# Reading a nanobody interface with a Vibrio DUF6795 protein

An asparagine on one of the target's strands meets the backbone of the binder's CDR3 loop, amid a patch of tyrosines and isoleucines. The target is a DUF6795 domain-containing protein from Vibrio, and the binder is a nanobody. All structures and binding changes here are computed, not measured.

Target: MNKEDFYEYTPHISGKIFNHKNPIANQEIVFGINSEKVNKEIICKTDNNGSFSFNSIFVERDKETEVIFSEKRVSLYIITEYEGKRAILWNSTLSGFEVTDFERNNLGSLRCDLDSPITSFSFRNENANSAPIYVYSQCSLFGYFESEAIGE

Starting nanobody: QVQLQESGGGLVQAGGSLRLSCAASGQTSRLLSMGWFRQAPGKEREFVALIQPPDGSTYYADSVQGRFTISRDNAETTVYLQMNSLKPEDTAVYYCAASFQLFAKSPDEYDYWGQGTQVTVSS

In silico complex, binder last:
Amino acid sequence: MNKEDFYEYTPHISGKIFNHKNPIANQEIVFGINSEKVNKEIICKTDNNGSFSFNSIFVERDKETEVIFSEKRVSLYIITEYEGKRAILWNSTLSGFEVTDFERNNLGSLRCDLDSPITSFSFRNENANSAPIYVYSQCSLFGYFESEAIGE
Amino acid sequence: QVQLQESGGGLVQAGGSLRLSCAASGQTSRLLSMGWFRQAPGKEREFVALIQPPDGSTYYADSVQGRFTISRDNAETTVYLQMNSLKPEDTAVYYCAASFQLFAKSPDEYDYWGQGTQVTVSS
Repeated sequence: MNKEDFYEYTPHISGKIFNHKNPIANQEIVFGINSEKVNKEIICKTDNNGSFSFNSIFVERDKETEVIFSEKRVSLYIITEYEGKRAILWNSTLSGFEVTDFERNNLGSLRCDLDSPITSFSFRNENANSAPIYVYSQCSLFGYFESEAIGE
Repeated sequence: QVQLQESGGGLVQAGGSLRLSCAASGQTSRLLSMGWFRQAPGKEREFVALIQPPDGSTYYADSVQGRFTISRDNAETTVYLQMNSLKPEDTAVYYCAASFQLFAKSPDEYDYWGQGTQVTVSS
């Protein structure tokens, strides 16, 4: 793949899900992307250790559009339905043509206790004058500057 | 893709009530926020209310708390905004919006928008 012709929409995603300390095996995980160019869901099942992964998504570059638009919005959700309730492993809406450091670092190593409350994690925007980037998750994330658990 | 269509706007006297509806169609099952925004002439689009389809949680802007109620018909993916005790300052174009992000209170966090419906509150 020629990197000059494509950009990485999402990084490699990898993680594990637990109920307390017990891995959740054979659990369906849904990874969804919604943007102007890509709208799809990919489904996998966790293994005996509760582990799951998804390949990176690459999108063909349109250099004309990239010059015209400042940023593109990409909505991401990684969810599962567990014991009749929707669990949120990762939920964000991000912009840009490249995967950020906090995305790559966190999405490549998700560790999620499905009994944890959904937490809002605030990440710094590259533009210091822009609002923080919020990620909602029941997973343990790092590199944020502020977090708040959202109900139980 | 998701399509949103508002209805129910109109002219109403101060102190009156109005109910807006937003019909959602398409890939609606993964939506995590649905909300209402409004835009008065010369002002920025502002948050009014949101509901989170997964658990039905609702949140309101301070200016409408206690007067407006957002609700949802789970069977038809229709969202309602019941507006009571209307004031002239509630006059605006009201927009329905939907997001794949939880707790979306900023217009920048919403993926889909309706065309808007005018609400005019006369004094």

Numbering runs sequentially along each chain, with no antibody scheme. Swaps are always in the binder, and each step is compared with the current lead.

## Step 1: F103I

Q: Would F103I be predicted to help or hurt the interaction?

A: Hurt, so it is dropped. In CDR3, F103 rests against target Y136 and I150. The smaller isoleucine may cover them less well, but the variant has no reliable pose to confirm this.

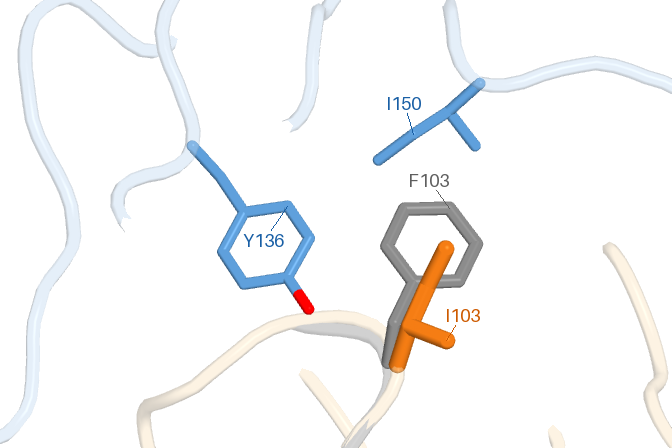
F103I beside target Y136 and I150, with the old side chain gray, the new one orange and target residues blue. The close-ups each come from a single predicted structure, whose polar contacts are dashed; the description keeps to bonds found in a majority of the models.

## Step 2: P54F+F103I

Q: Which direction does predicted binding move with P54F+F103I?

A: Upward, and both swaps stay. In CDR2, proline only grazes target R86, whereas phenylalanine lies against R86 and I118. Binder I103 keeps the old ring's partners. Since F103I alone loses ground, the gain points to added nonpolar surface at 54.

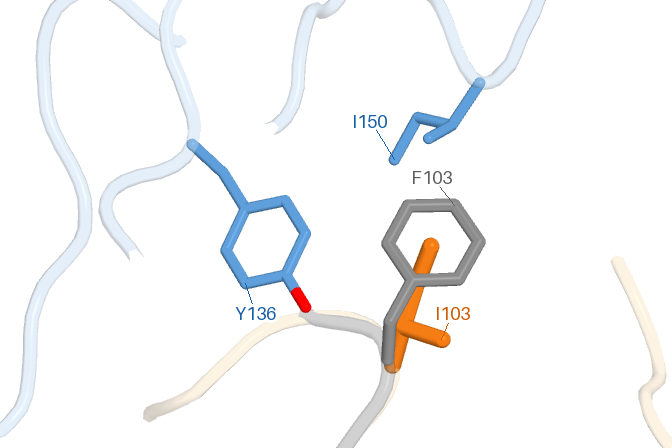
F103I with target Y136 and I150.

## Step 3: P53F+F54I+D108V

Q: True or false: P53F+F54I+D108V strengthens modelled binding.

A: True, and this becomes the current lead. Branched I54 adds target I88 to R86 and I118, perhaps fitting more snugly. Position 53 makes no lasting contact, and 108 keeps its backbone hydrogen bond to target R73. No swap can be credited separately.

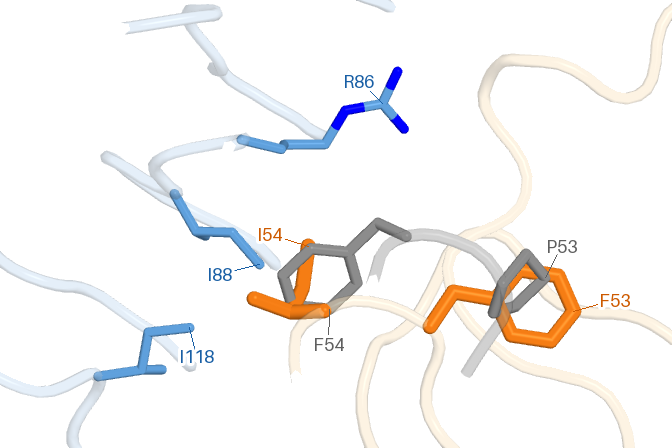
F54I and P53F with target R86, I88 and I118.

## Step 4: R30Q+L102I+Y110F

Q: Should R30Q+L102I+Y110F help or hurt in the prediction?

A: Hurt badly. In CDR1, Q30 gives up arginine's salt bridge to target E41 and its packing on V30 and Y77. Binder I102 leaves target I88 and I118 for I150 and loses the backbone bond to N91, while F110 no longer brushes R73. The blame cannot be divided.

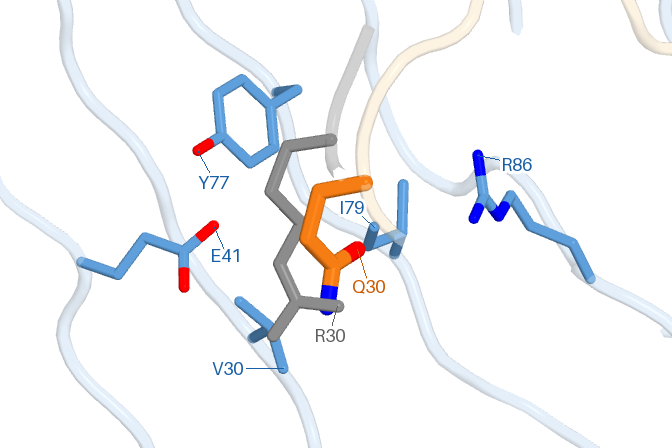
R30Q among target V30, E41, Y77, I79 and R86.

## Step 5: L31F+L32R+Q101R

Q: Where does computed binding go with L31F+L32R+Q101R?

A: Sharply downward, with no trustworthy pose. In the current lead, L31 skims target R86, L32 sits on I88 and N91, and Q101 hydrogen-bonds to T93. Long, charged arginines may be hard to accommodate there.

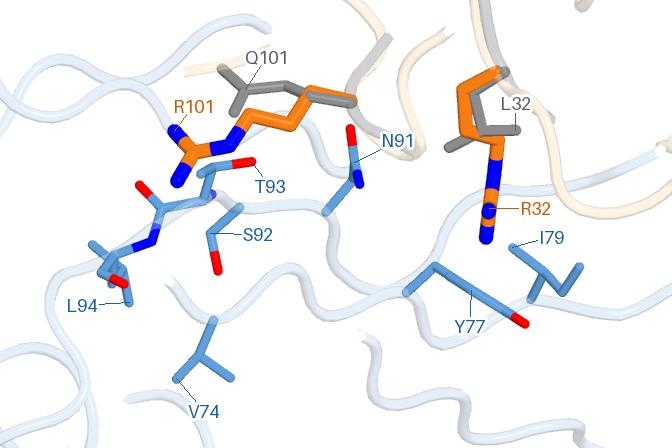
L32R and Q101R, laid onto the earlier pose, near target Y77, N91 and T93.

## Step 6: Y110Q

Q: True or false: Y110Q is expected to strengthen binding.

A: True, and it is kept. Tyrosine scarcely reaches target R73, but with glutamine the binder's backbone hydrogen-bonds to it. The benefit may come from how CDR3 settles, since the new side chain makes no contact itself.

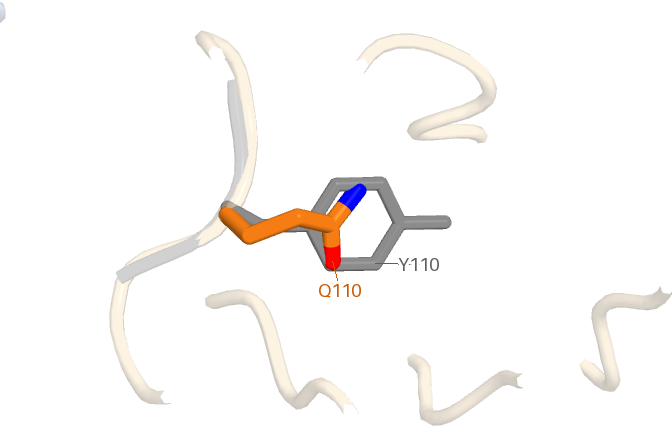
Y110Q, with no target residue close enough to draw.

## Step 7: R30S+Q101N+V108D

Q: Would R30S+Q101N+V108D help or hurt the modelled interaction?

A: Help, and all three carry forward. S30 trades the salt bridge for a hydrogen bond to target E41, stays against Y77, and removes a positive charge near R86, plausibly easing repulsion. Binder N101 holds target T93 but lets go of its backbone and of Y136. D108 remains peripheral, and binder E109 now meets T93.

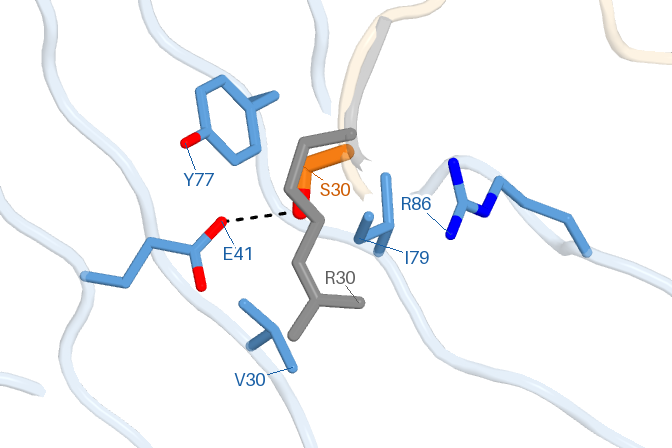
R30S with target E41, Y77 and R86.

## Step 8: Y112K

Q: Which way does Y112K move predicted binding?

A: Downward. Y112, at the end of CDR3, hydrogen-bonds to target N34, while lysine finds no stable partner. A flexible, charged chain seems a poor substitute for the tyrosine ring.

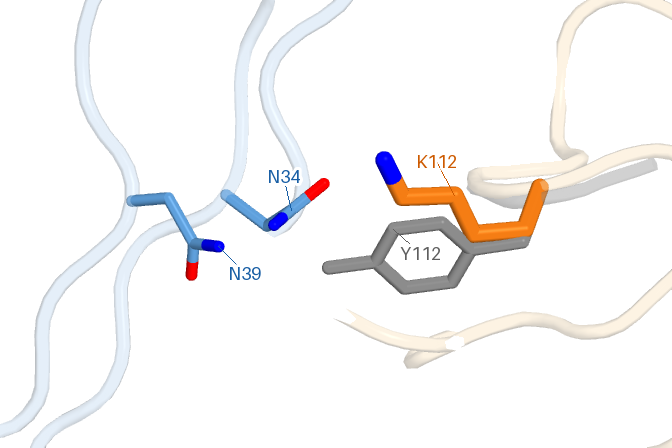
Y112K near target N34 and N39.

## Step 9: L32F+I54L+E109D

Q: True or false: L32F+I54L+E109D improves computed binding.

A: False; it gets much weaker. F32 adds target Y77 and I88 to N91, but L54 loses I88 and the shorter D109 nearly leaves T93. The ring may crowd its neighbours, though these contacts do not explain so large a drop.

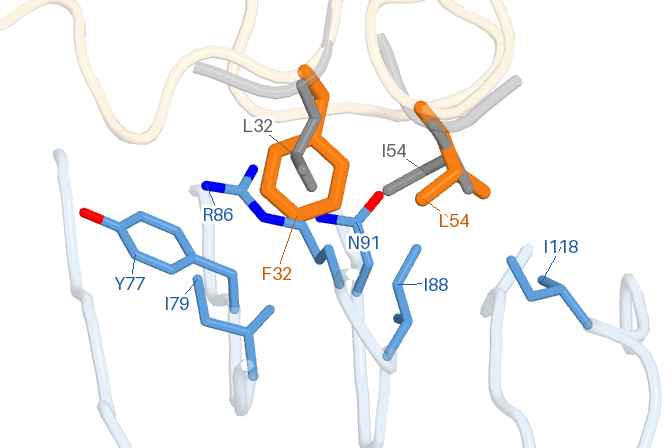
L32F and I54L with target Y77, R86, I88, N91 and I118.

## Step 10: L32I+N101Y+L102D

Q: Is L32I+N101Y+L102D predicted to help or hurt?

A: Hurt greatly, leaving no credible pose. Aspartate puts a charge where L102 nestles against target I88 and Y136, which is probably costly. The swaps at 32, beside target N91, and 101, beside T93, could also contribute.

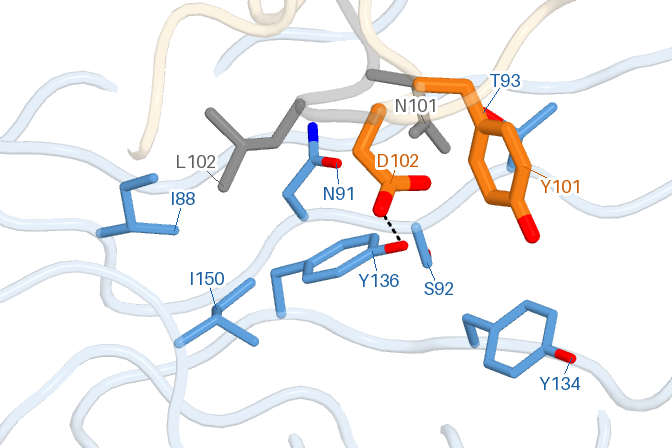
L102D and N101Y near target I88, N91, T93 and Y136.

## Step 11: S29R+L32T+Q110R

Q: Which direction does expected binding take with S29R+L32T+Q110R?

A: Steeply downward, and the pose is uncertain. Binder S29 and Q110 make backbone bonds to target R86 and R73, so each new arginine risks meeting a like charge. T32 also offers target N91 less surface than leucine does.

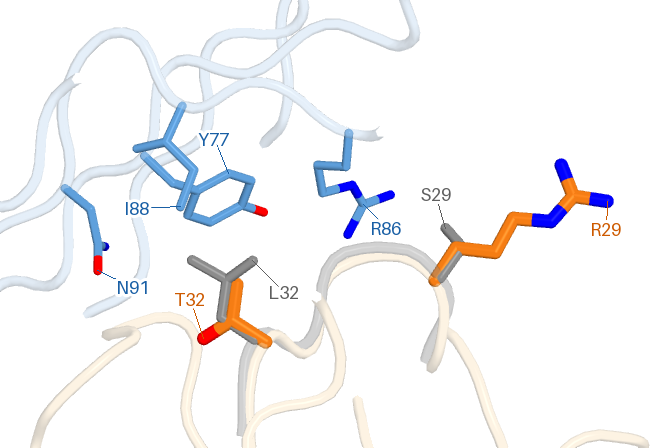
S29R and L32T, laid onto the earlier pose, near target R86, I88 and N91.

## Step 12: F100G

Q: True or false: F100G strengthens predicted binding.

A: False; it falls far, with no dependable pose. In CDR3, F100 lies against target N34 and Y77 while its backbone bonds to N91. Glycine removes the ring and probably loosens the loop.

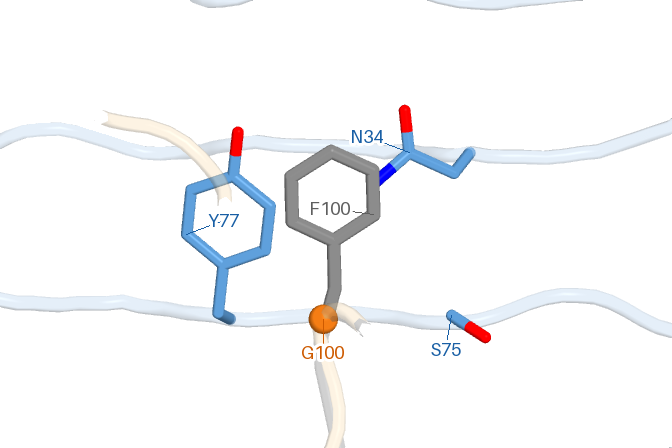
F100G with target N34, S75 and Y77.

## Step 13: S30R+I103F

Q: Would S30R+I103F help or hurt computed binding?

A: Hurt. R30 regains the salt bridge to target E41 but again sits near positive R86. F103 touches the same target residues as isoleucine, and binder Y112 loses its bond to N34. Repulsion is a possible cause, but it is not isolated.

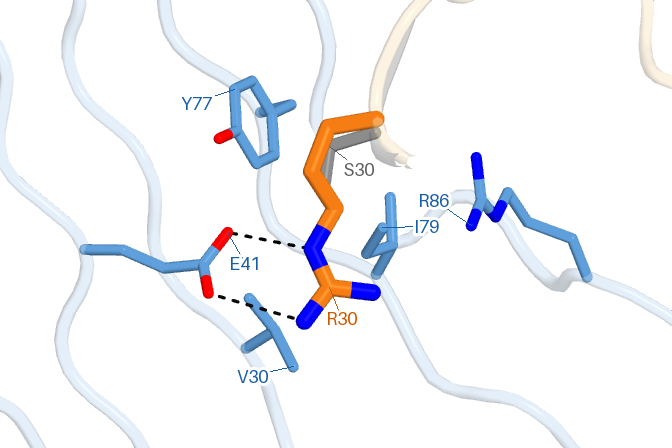
S30R with target V30, E41, Y77 and R86.

## Step 14: S30R+N101Q

Q: Where does modelled binding move with S30R+N101Q?

A: Downward. R30 recovers its salt bridge and its like-charged neighbour, and Q101 regains target Y136 and the T93 backbone. Binder E109 and Y112 lose their contacts. The shorter pair from step 7 fares better despite touching less of the target.

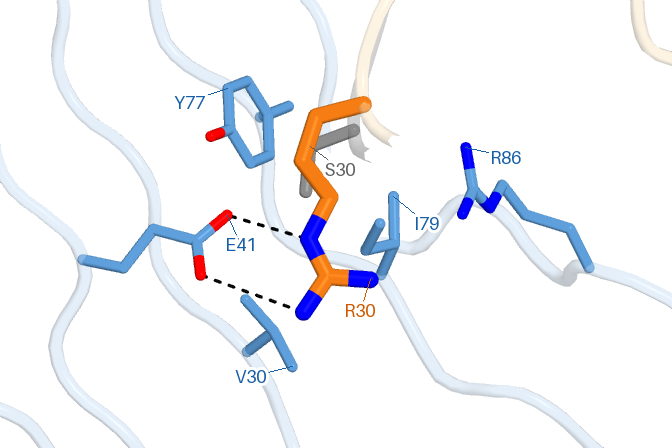
S30R beside target E41, Y77 and R86.

## Step 15: N101T

Q: True or false: N101T raises predicted binding.

A: False; it is essentially unchanged, so N101 stays. Threonine also hydrogen-bonds to target T93, suggesting that either small polar residue serves. Binder E109 and Y112 lose their contacts here too, so those losses alone need not be costly.

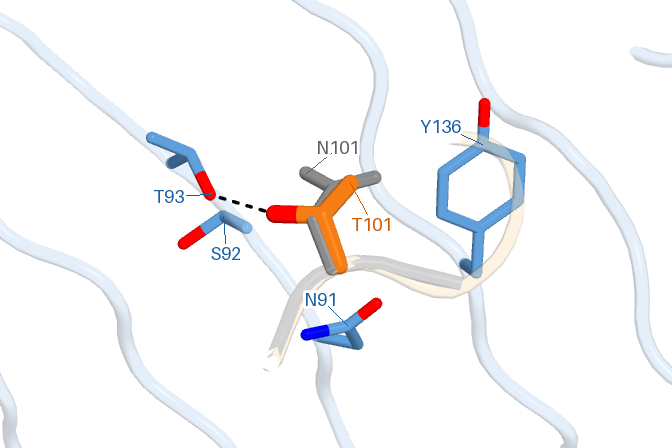
N101T with target N91, S92, T93 and Y136.

## Step 16: F100L

Q: Should F100L help or hurt the predicted interaction?

A: Hurt severely. Leucine keeps target N34 and the backbone bond to N91, but touches S75 instead of Y77, and binder L102 slips off I88. Together with step 12, this suggests the site needs a ring that reaches Y77.

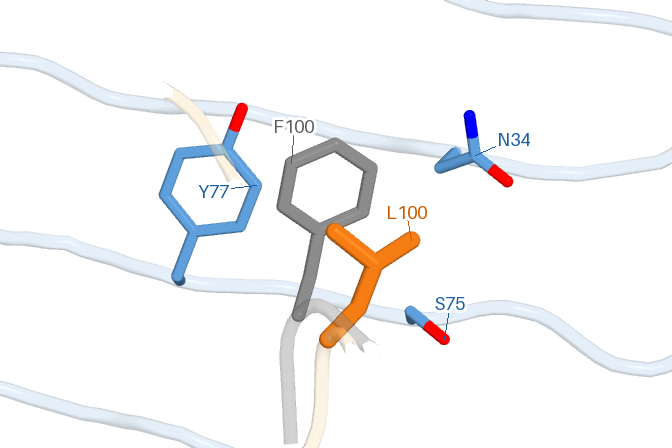
F100L among target N34, S75 and Y77.

## Step 17: L102Y+E109D+Q110N

Q: Which way does computed binding go with L102Y+E109D+Q110N?

A: Far downward. Y102 adds target I118 and I150 to leucine's partners. D109 trades packing on target T93 for a backbone bond to R73, which N110 loses. Tyrosine may be too bulky, but the contacts leave the drop unexplained.

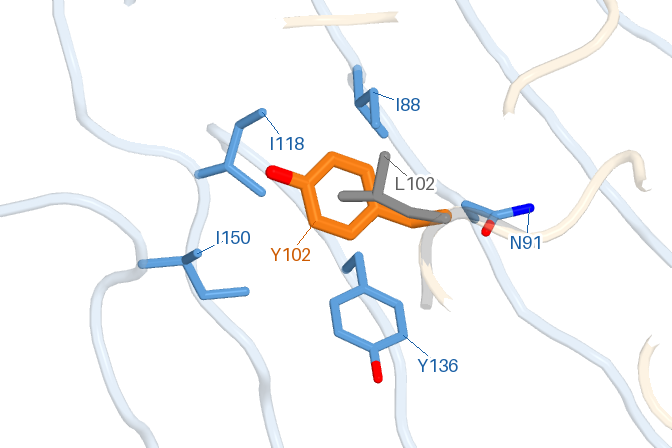
L102Y with target I88, N91, I118, Y136 and I150.

## What this target wants

The best design comes from step 7 and carries R30S+P53F+P54I+Q101N+F103I+Y110Q. It has a confidently modelled interface and is predicted to bind far better than the start.

Final nanobody: QVQLQESGGGLVQAGGSLRLSCAASGQTSSLLSMGWFRQAPGKEREFVALIQFIDGSTYYADSVQGRFTISRDNAETTVYLQMNSLKPEDTAVYYCAASFNLIAKSPDEQDYWGQGTQVTVSS

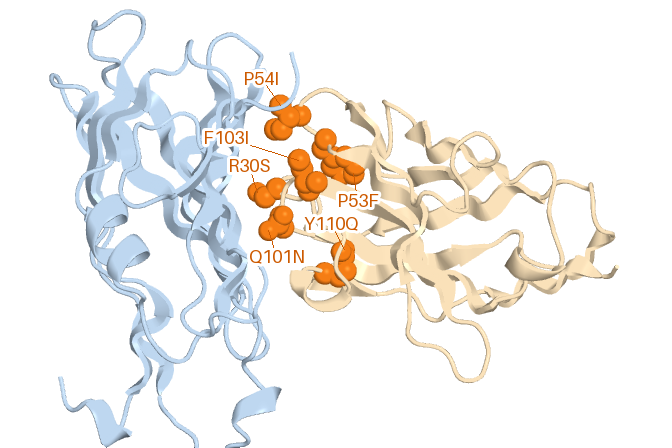
The final complex, with the target pale blue, the binder pale orange and changed side chains as orange spheres.

The predictions favor a CDR3 anchored by backbone bonds to target N91, with phenylalanine at 100 against N34 and Y77. They favor nonpolar side chains for the target's I88, I118, Y136 and I150 patch: isoleucine at 54 and 103, and leucine at 102. Leucine at 32 also looks worth keeping, although it and L102 are only ever changed alongside other residues.

Around that core, they favor serine at 30 for target E41, asparagine or threonine at 101 for T93, glutamine at 110, and tyrosine at 112 for N34. Binder D111, never varied, supplies a salt bridge to target R73.

They disfavor shrinking F100 or putting lysine at 112 and, less certainly, placing charge at 102 or arginine near target R73 and R86. Extra contacts alone do not promise better predicted binding.